# A minibinder against a Pseudomonadota substrate-binding domain-containing protein

The starting design was a 68-residue minibinder modelled against a substrate-binding domain-containing protein from Pseudomonadota, of which the sequence below may be one domain.

Starting design: MSEEIRKKLEEAYEELEKEGKEPEIRYNKRDRSFIVRGFLEYLEKALGIDDDEELEEIIRLLLKKIMK

Target: MSSLTDIESAVIDGRIDVGVVPDHRRSDSLSYTPLFDEEMLLYCGRQHPLFEPRDEPLSWDELRDYDHAGLGFHSPDMEATHRLGLRRQATVNDQEAIATLILSGCYIGFLPDHYAETLLRNGDIRRVVATGSTYDVRFVAIQRRSPAPTRIGEAFLKCLREAHAGAS

The two are predicted to dock like this:
């Protein structure tokens, strides 16, 4: 799977009929259909100092003392990392790599809550709770604005939206 | 999915293959990506359905299988 930019380019060029990507900067060449939101939460691994349960959220100053693993391309992850002033010590290109660094016990990082669920249940990771340690990512279907979608293209997008309608 | 629809889908796929096209739809929830390449053209060739409700039902069944 290519990067967000590669997917957008492929849709604009007509190499891909429909792509699903995080909603961010809009292009006049594309049409956008909202599909679902995904909550991103901050985690640490079993060997990490923050793994021990806490009674209260970490302060902003405390959170900045820990190394962060994040995505190396423009993304909501990068914006959240910047907003929080996190010490980015590792940069990777996909969520599996972030999870691997979290599991090492040396990093904190954001993961989608659905992705993290099994790791949480197994006791391999735990939430790091601090002010601003969450953000939402809206996912949209993108397609070329021109030419207008065919009848089947419109039906496909309707069904795709319906398939995600119950997701929270 | 009815046997008639399966046959239409198979015939449409073969026809597109003869044209050098390989329809594809992929869903990867780890990457949060969904790619549809040539697949809408494939459905158009296969189905030729005037009834919107029938068309949507077939698409729902296909998406359910793909996203499973």
């Amino acid at each position: 799977m290519s990067s967000l930019t590669d997917i957008e380019s492929a849709v604009i060029d007509g190499r891909i009929d429909v792509g699903v990507v995080p909603d961010h900067r809009r292009s006049d060449s594309l049409s956008y259909t909202p599909l679902f939101d995904e909550e991103m939460l901050l985690y640490c691994g079993r060997q990490h100092p923050l793994f021990e349960p806490r009674d209260e959220p970490l302060s902003w100053d405390e959170l900045r003392d820990y190394d962060h693993a994040g995505l190396g391309f423009h993304s909501p992850d990068m914006e959240a990392t910047h907003r929080l002033g996190l010490r980015r010590q590792a940069t990777v290109n996909d969520q599996e790599a972030i999870a691997t660094l979290i599991l090492s016990g040396c990093y904190i990082g954001f993961l989608p809550d659905h992705y993290a669920e099994t790791l949480l249940r197994n006791g391999d990771i735990r939430r790091v709770v601090a002010t601003g340690s969450t953000y939402d990512v809206r996912f949209v279907a993108i397609q070329r604005r021109s030419p207008a979608p065919t009848r089947i293209g419109e039906a496909f997008l309707k069904c795709l939206r319906e398939a995600h309608a119950g997701a929270s | 999915m009815s046997e008639e629809i399966r046959k239409k889908l198979e015939e449409a796929y073969e026809e597109l293959e003869k044209e050098g096209k390989e329809p594809e739809i992929r869903y990867n929830k780890r990457d949060r990506s969904f790619i549809v390449r040539g697949f809408l053209e494939y459905l158009e060739k296969a189905l030729g359905i005037d009834d919107d409700e029938e068309l949507e039902e077939i698409i729902r069944l296909l998406l359910k299988k793909i996203m499973k």

The binder's second strand paired with the target strand running from D17 to V20. Its second and third helices lay against a target helix, covering the nonpolar face formed by I152, A155, F156, C159 and L160, with salt bridges along the margin. Every structure and effect on binding described here was computationally predicted, not measured.

Each candidate was made by mutating the parent sequence, meaning the best binder so far, and was compared with it.

## The helical face and adjoining loops

The first candidate combined G to N at position 38 with L to K at position 43. Binder G38 had formed a backbone hydrogen bond to target D17, and binder L43 had rested on target I152. The pair was predicted to impair binding. The lysine lay near target R151, the asparagine only grazed target D17, and strand pairing with target V18 and V20 was lost. Charge repulsion or the loss of glycine's flexibility may have been responsible.

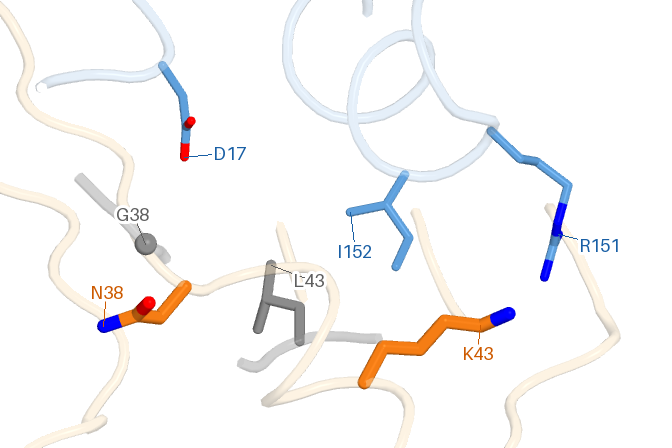
L to K at position 43 and G to N at position 38, with old side chains in gray, new ones in orange and target D17, R151 and I152 in blue. Only one of the repeated predictions is pictured each time, with dashes for its possible hydrogen bonds; some don't hold up in repeat predictions, and the text doesn't count them.

Mutation of I to L at position 59 altered a residue lying against target A155, F156 and C159. Predicted affinity was essentially unchanged. Leucine kept the same partners, suggesting that either isomer suited this nonpolar patch.

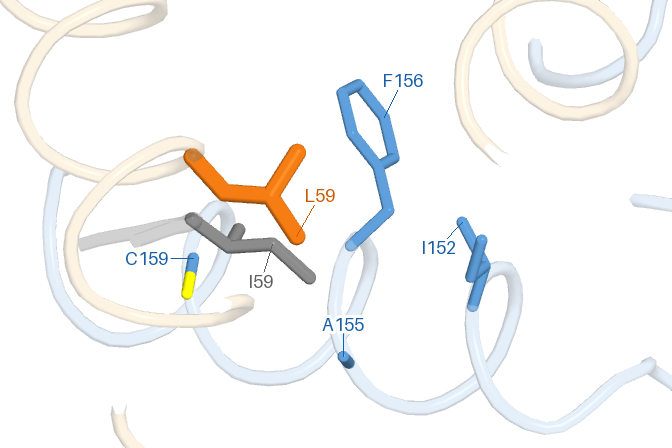
I to L at position 59, with target I152, A155, F156 and C159.

The next candidate carried R to E at position 30, E to P at position 44 and I to P at position 59. The arginine had formed a salt bridge with target E96 and touched target Y115, while the other residues had contacted the target helix. Predicted affinity decreased sharply, and no reliable binding arrangement emerged. Both prolines fell within helices and may have disrupted their backbone hydrogen bonding.

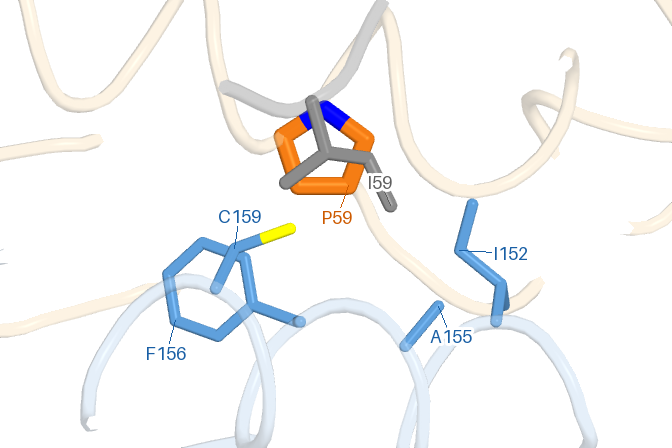
I to P at position 59, with target I152, A155, F156 and C159.

Another combined R to A at position 30, F to G at position 34 and I to Y at position 49. On the target, the original residues had engaged E96 and Y115; V20, F156 and L160; and R151, respectively. The candidate matched the parent sequence in silico. Alanine kept only target Y115, glycine kept only backbone pairing with target V20, and tyrosine found no stable partner. The salt bridge and the phenylalanine ring appeared dispensable in this combination.

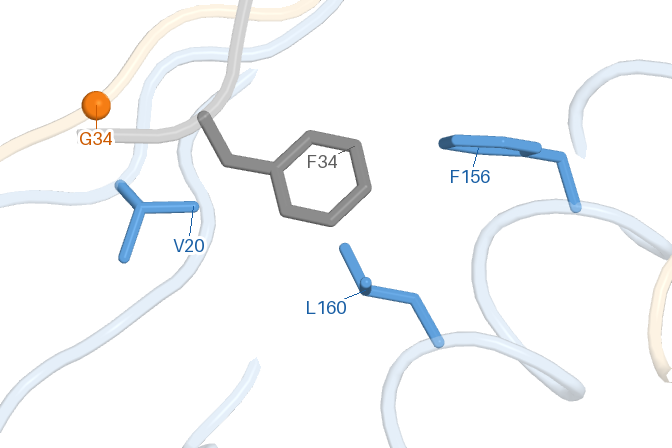
F to G at position 34, with target V20, F156 and L160.

I to V at position 49 was paired with L to K at position 63. The isoleucine's backbone had bonded to target R151, and the leucine had nestled among target F156, C159 and L160. These mutations were expected to reduce affinity greatly, and the binder could not be placed with confidence. Burying a charge in a nonpolar patch was a plausible cause, although the lysine was not tested alone.

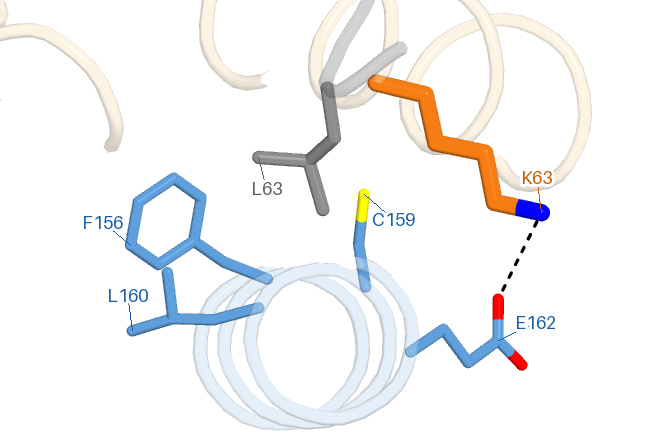
L to K at position 63, with target F156, C159, L160 and E162.

R to E at position 30 was then combined with G to Q at position 38, replacing partners of target E96 and D17. No appreciable change in binding was predicted. Glutamate lay against target Y115 and E96 despite the latter's like charge, and glutamine preserved the backbone bond to target D17. Glycine therefore seemed unnecessary, which made the lysine a likelier cause of the first candidate's decline.

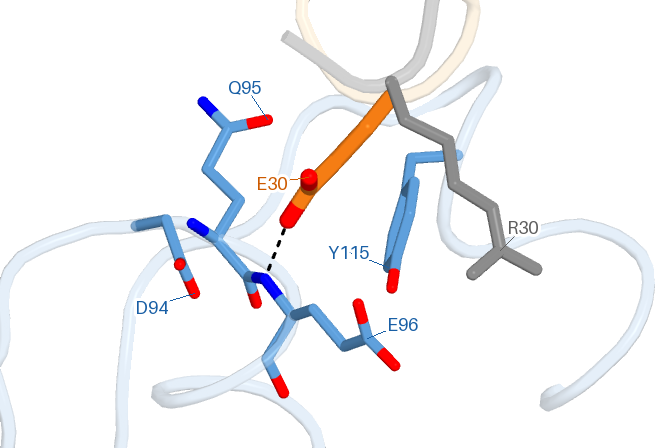
R to E at position 30, with target D94, Q95, E96 and Y115.

L to F at position 40 accompanied D to E at position 50. The leucine had touched target D17 and F156, and the aspartate's backbone had bonded to target R151. Predicted affinity stayed about level, so the starting design remained the parent sequence. Phenylalanine additionally reached target V18, I152 and G153, whereas glutamate scarcely met target R151. A gain and a loss may have cancelled.

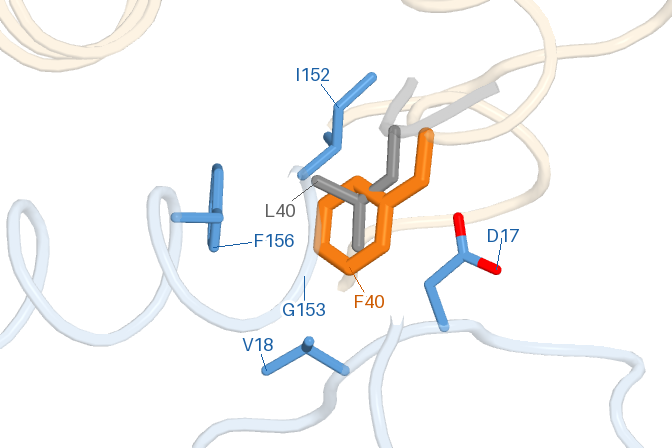
L to F at position 40, with target D17, V18, I152, G153 and F156.

R to T at position 30 and D to M at position 52 replaced residues that had formed salt bridges with target E96 and R151, respectively. This candidate was predicted to improve binding and became the parent sequence. Threonine contacted target Q95 and Y115 and made a backbone hydrogen bond to target H114, while methionine lay along target R151. Binder I35 also reached target I7, although binder I49 and D50 lost their bonds to target R151. Close packing may have served better than exposed ion pairs, but neither mutation could be credited alone.

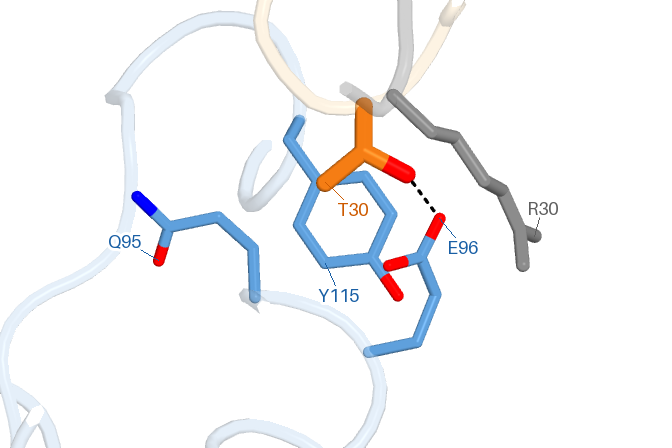
R to T at position 30, with target Q95, E96 and Y115.

## The central patch and paired strands

L to Q at position 63 changed the residue seated among target F156, C159 and L160. The candidate underperformed in silico. Glutamine kept those neighbors and hydrogen-bonded to the backbone of target F156 and L160, but this probably did not repay the cost of stripping water from its amide. The earlier lysine result fitted the same preference for a nonpolar side chain.

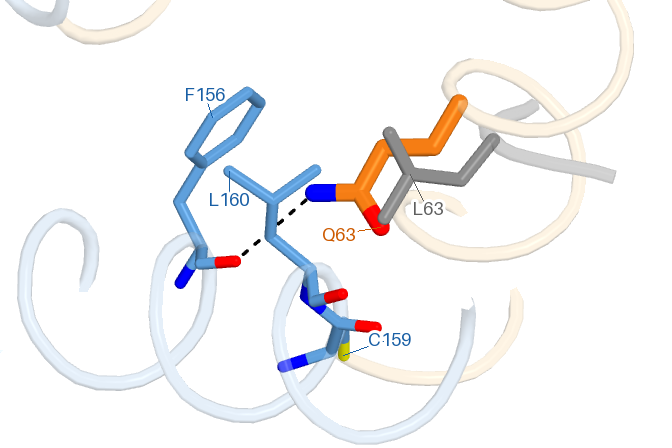
L to Q at position 63, with target F156, C159 and L160.

The following candidate carried R to E at position 26, R to A at position 32 and I to L at position 59. Binder R26 had no persistent partner, and binder I59 lay on the target helix. Binder R32 had contacted target F36 and H114 and formed a salt bridge with target E38. The combination was predicted to impair binding severely and yielded no dependable complex. Because leucine had been tolerated at position 59, one or both arginine mutations were the likelier cause.

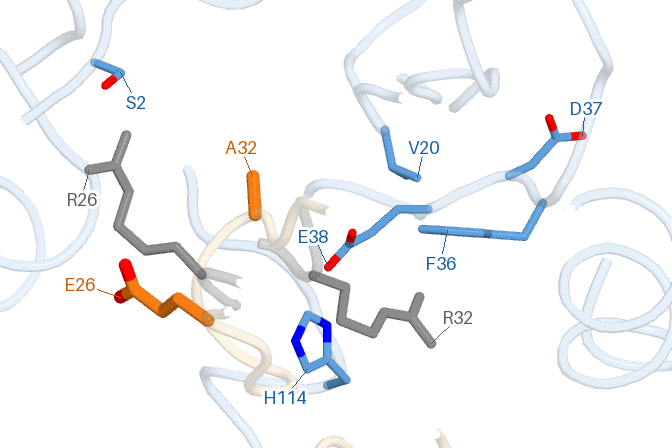
R to A at position 32 and R to E at position 26, laid onto the earlier design's pose, with target residues including F36, E38 and H114.

S to T at position 33, L to F at position 40 and L to N at position 55 came next. The serine had skimmed target V20 and F139. Both leucines had touched target I152, and binder L40 also met target D17 and F156. Predicted affinity increased, and all three mutations were carried forward. Phenylalanine added target V18 and G153, threonine remained peripheral, and asparagine stayed against target I152. The larger ring may have filled the space between the target's strand and helix, but its earlier appearance in a neutral candidate left the source of the gain uncertain.

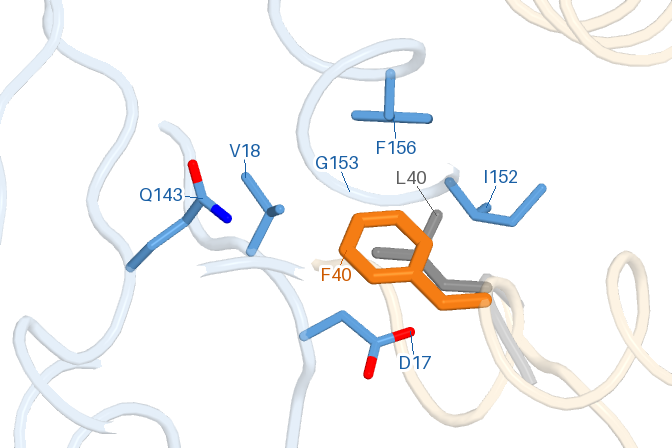
L to F at position 40, with target D17, V18, Q143, I152, G153 and F156.

F to M at position 34 replaced a residue that paired with the backbone of target V20 and touched target V20 and L160. The mutation was expected to enhance affinity and entered the parent sequence. Methionine preserved those contacts, while binder I25 gained target F156 and binder K29 and T30 formed backbone hydrogen bonds to target H114. Binder I49 lost its contacts. Since glycine had also been tolerated here, the ring seemed unnecessary, and a flexible side chain may have let neighboring residues settle.

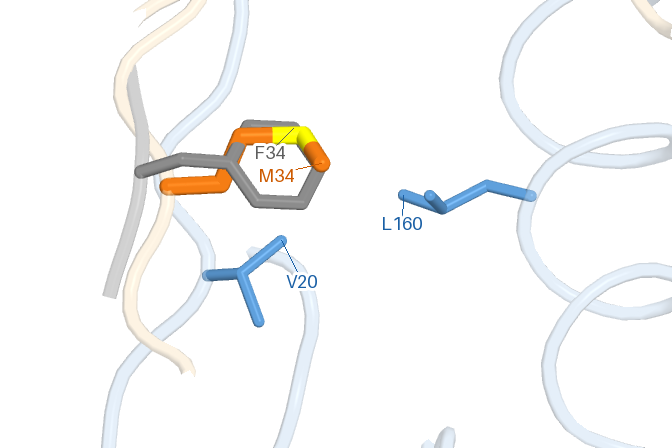
F to M at position 34, with target V20 and L160.

## The interface rim and surrounding surface

Y to F at position 13 removed a hydroxyl from a first-helix residue without stable target contacts. Predicted affinity was about the same. Phenylalanine likewise stayed clear of the target, which probably explained the tolerance.

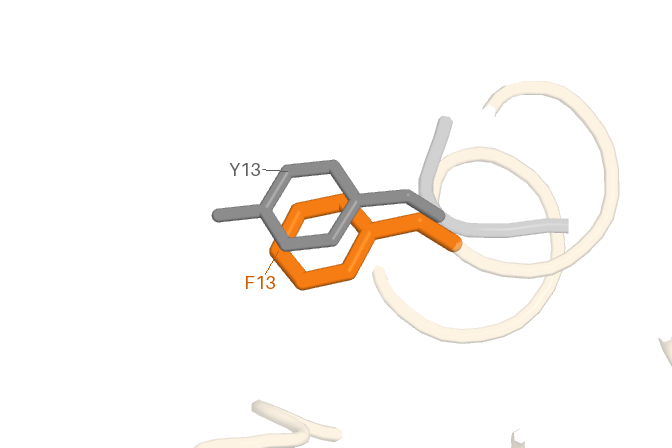
Y to F at position 13, with no target residue close enough to draw.

D to N at position 31 neutralized a loop residue that brushed target Q95 and F139. It was expected neither to help nor to hurt. Asparagine made equally faint contact, suggesting that the charge mattered little.

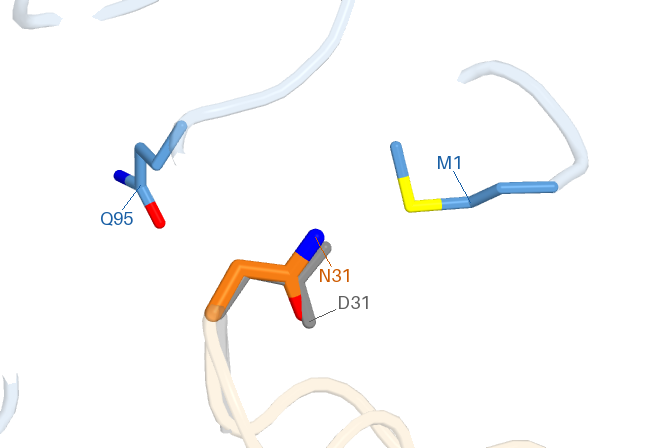
D to N at position 31, with target M1 and Q95.

K to E at position 65 reversed the charge of a third-helix residue lacking a regular target partner. The candidate performed like the parent sequence in silico. Glutamate also found no partner, presumably because it faced solvent.

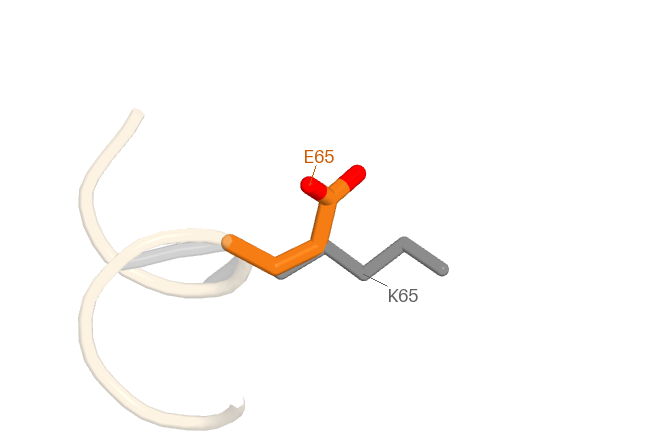
K to E at position 65, with no target residue within drawing range.

N to D at position 28, which had no lasting target contact, was combined with D to N at position 31, beside target Q95 and F139. Predicted binding hardly changed. The new aspartate lay near the like-charged target E96, the new asparagine rested on target Q95, and binder T30 lost its bond to target H114. This rim appeared to accommodate small polar rearrangements.

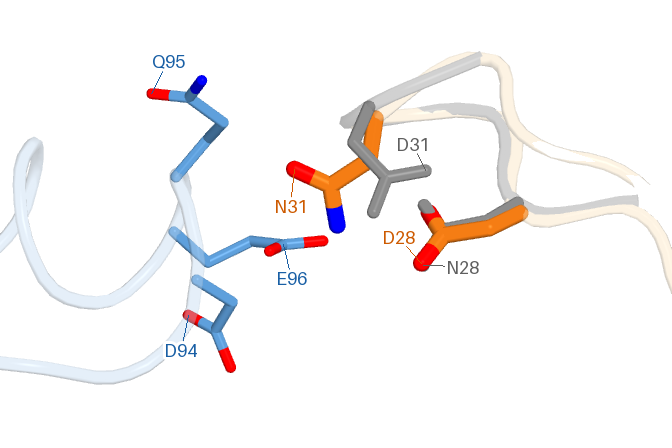
D to N at position 31 and N to D at position 28, with target D94, Q95 and E96.

R to S at position 26 shortened a first-strand residue with no sustained target contact. Predicted affinity held steady, and serine remained unengaged. This pointed toward the loss of binder R32 in the earlier triple mutation, although serine did not test the effect of a negative charge at position 26.

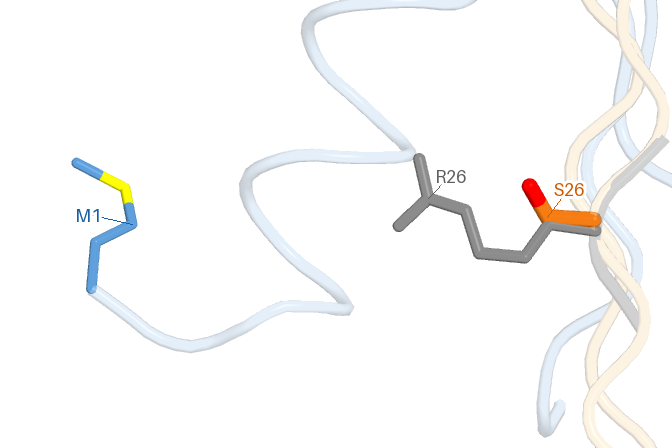
R to S at position 26, with target M1.

E to M at position 19 altered a first-helix residue that had not engaged the target. The mutation was expected to leave affinity much the same, probably because methionine was also out of reach.

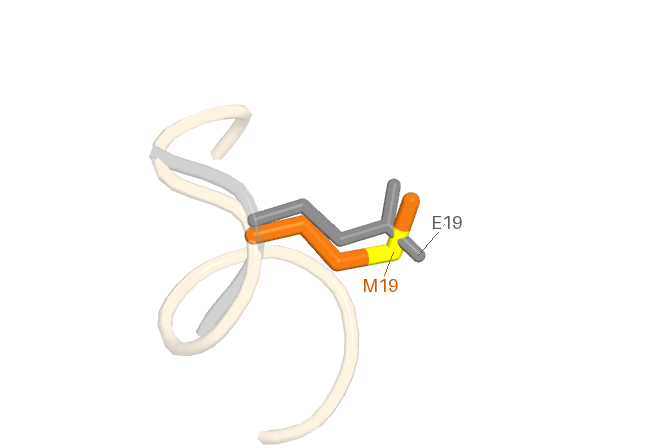
E to M at position 19, with no target residue near enough to show.

## The interface as a whole

The best design carried T30, T33, M34, F40, M52 and N55 in place of the starting residues. It far outperformed the starting design in silico, and its interface was predicted with confidence.

Final design: MSEEIRKKLEEAYEELEKEGKEPEIRYNKTDRTMIVRGFFEYLEKALGIDDMEENEEIIRLLLKKIMK

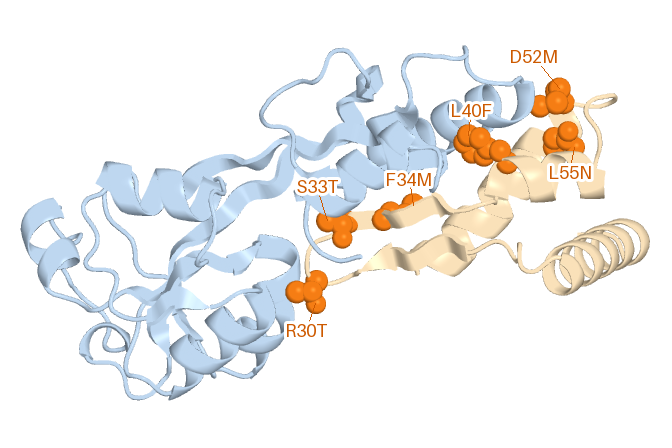
The whole final complex, with the target pale blue, the binder pale orange and side chains that differ from the start as orange spheres.

The predictions favored a binder that paired its backbone with target D17, V18 and V20 through positions 34 and 36, and covered the target helix with nonpolar side chains at positions 40, 43, 59, 63 and 67. Methionine was preferred to phenylalanine at position 34, the only gain traced to a single mutation. Position 59 accepted isoleucine or leucine. Threonine at position 30, phenylalanine at 40 and methionine at 52 belonged to favorable combinations. Arginine at position 32, facing target F36, E38 and H114, appeared worth keeping, whereas salt bridges to target E96 and R151 were replaceable.

The predictions disfavored a polar side chain at position 63. Evidence from combined mutations also argued against a charge there, proline in the contacting helices, and a positive charge at position 43 near target R151. Single mutations away from the interface offered no predicted benefit.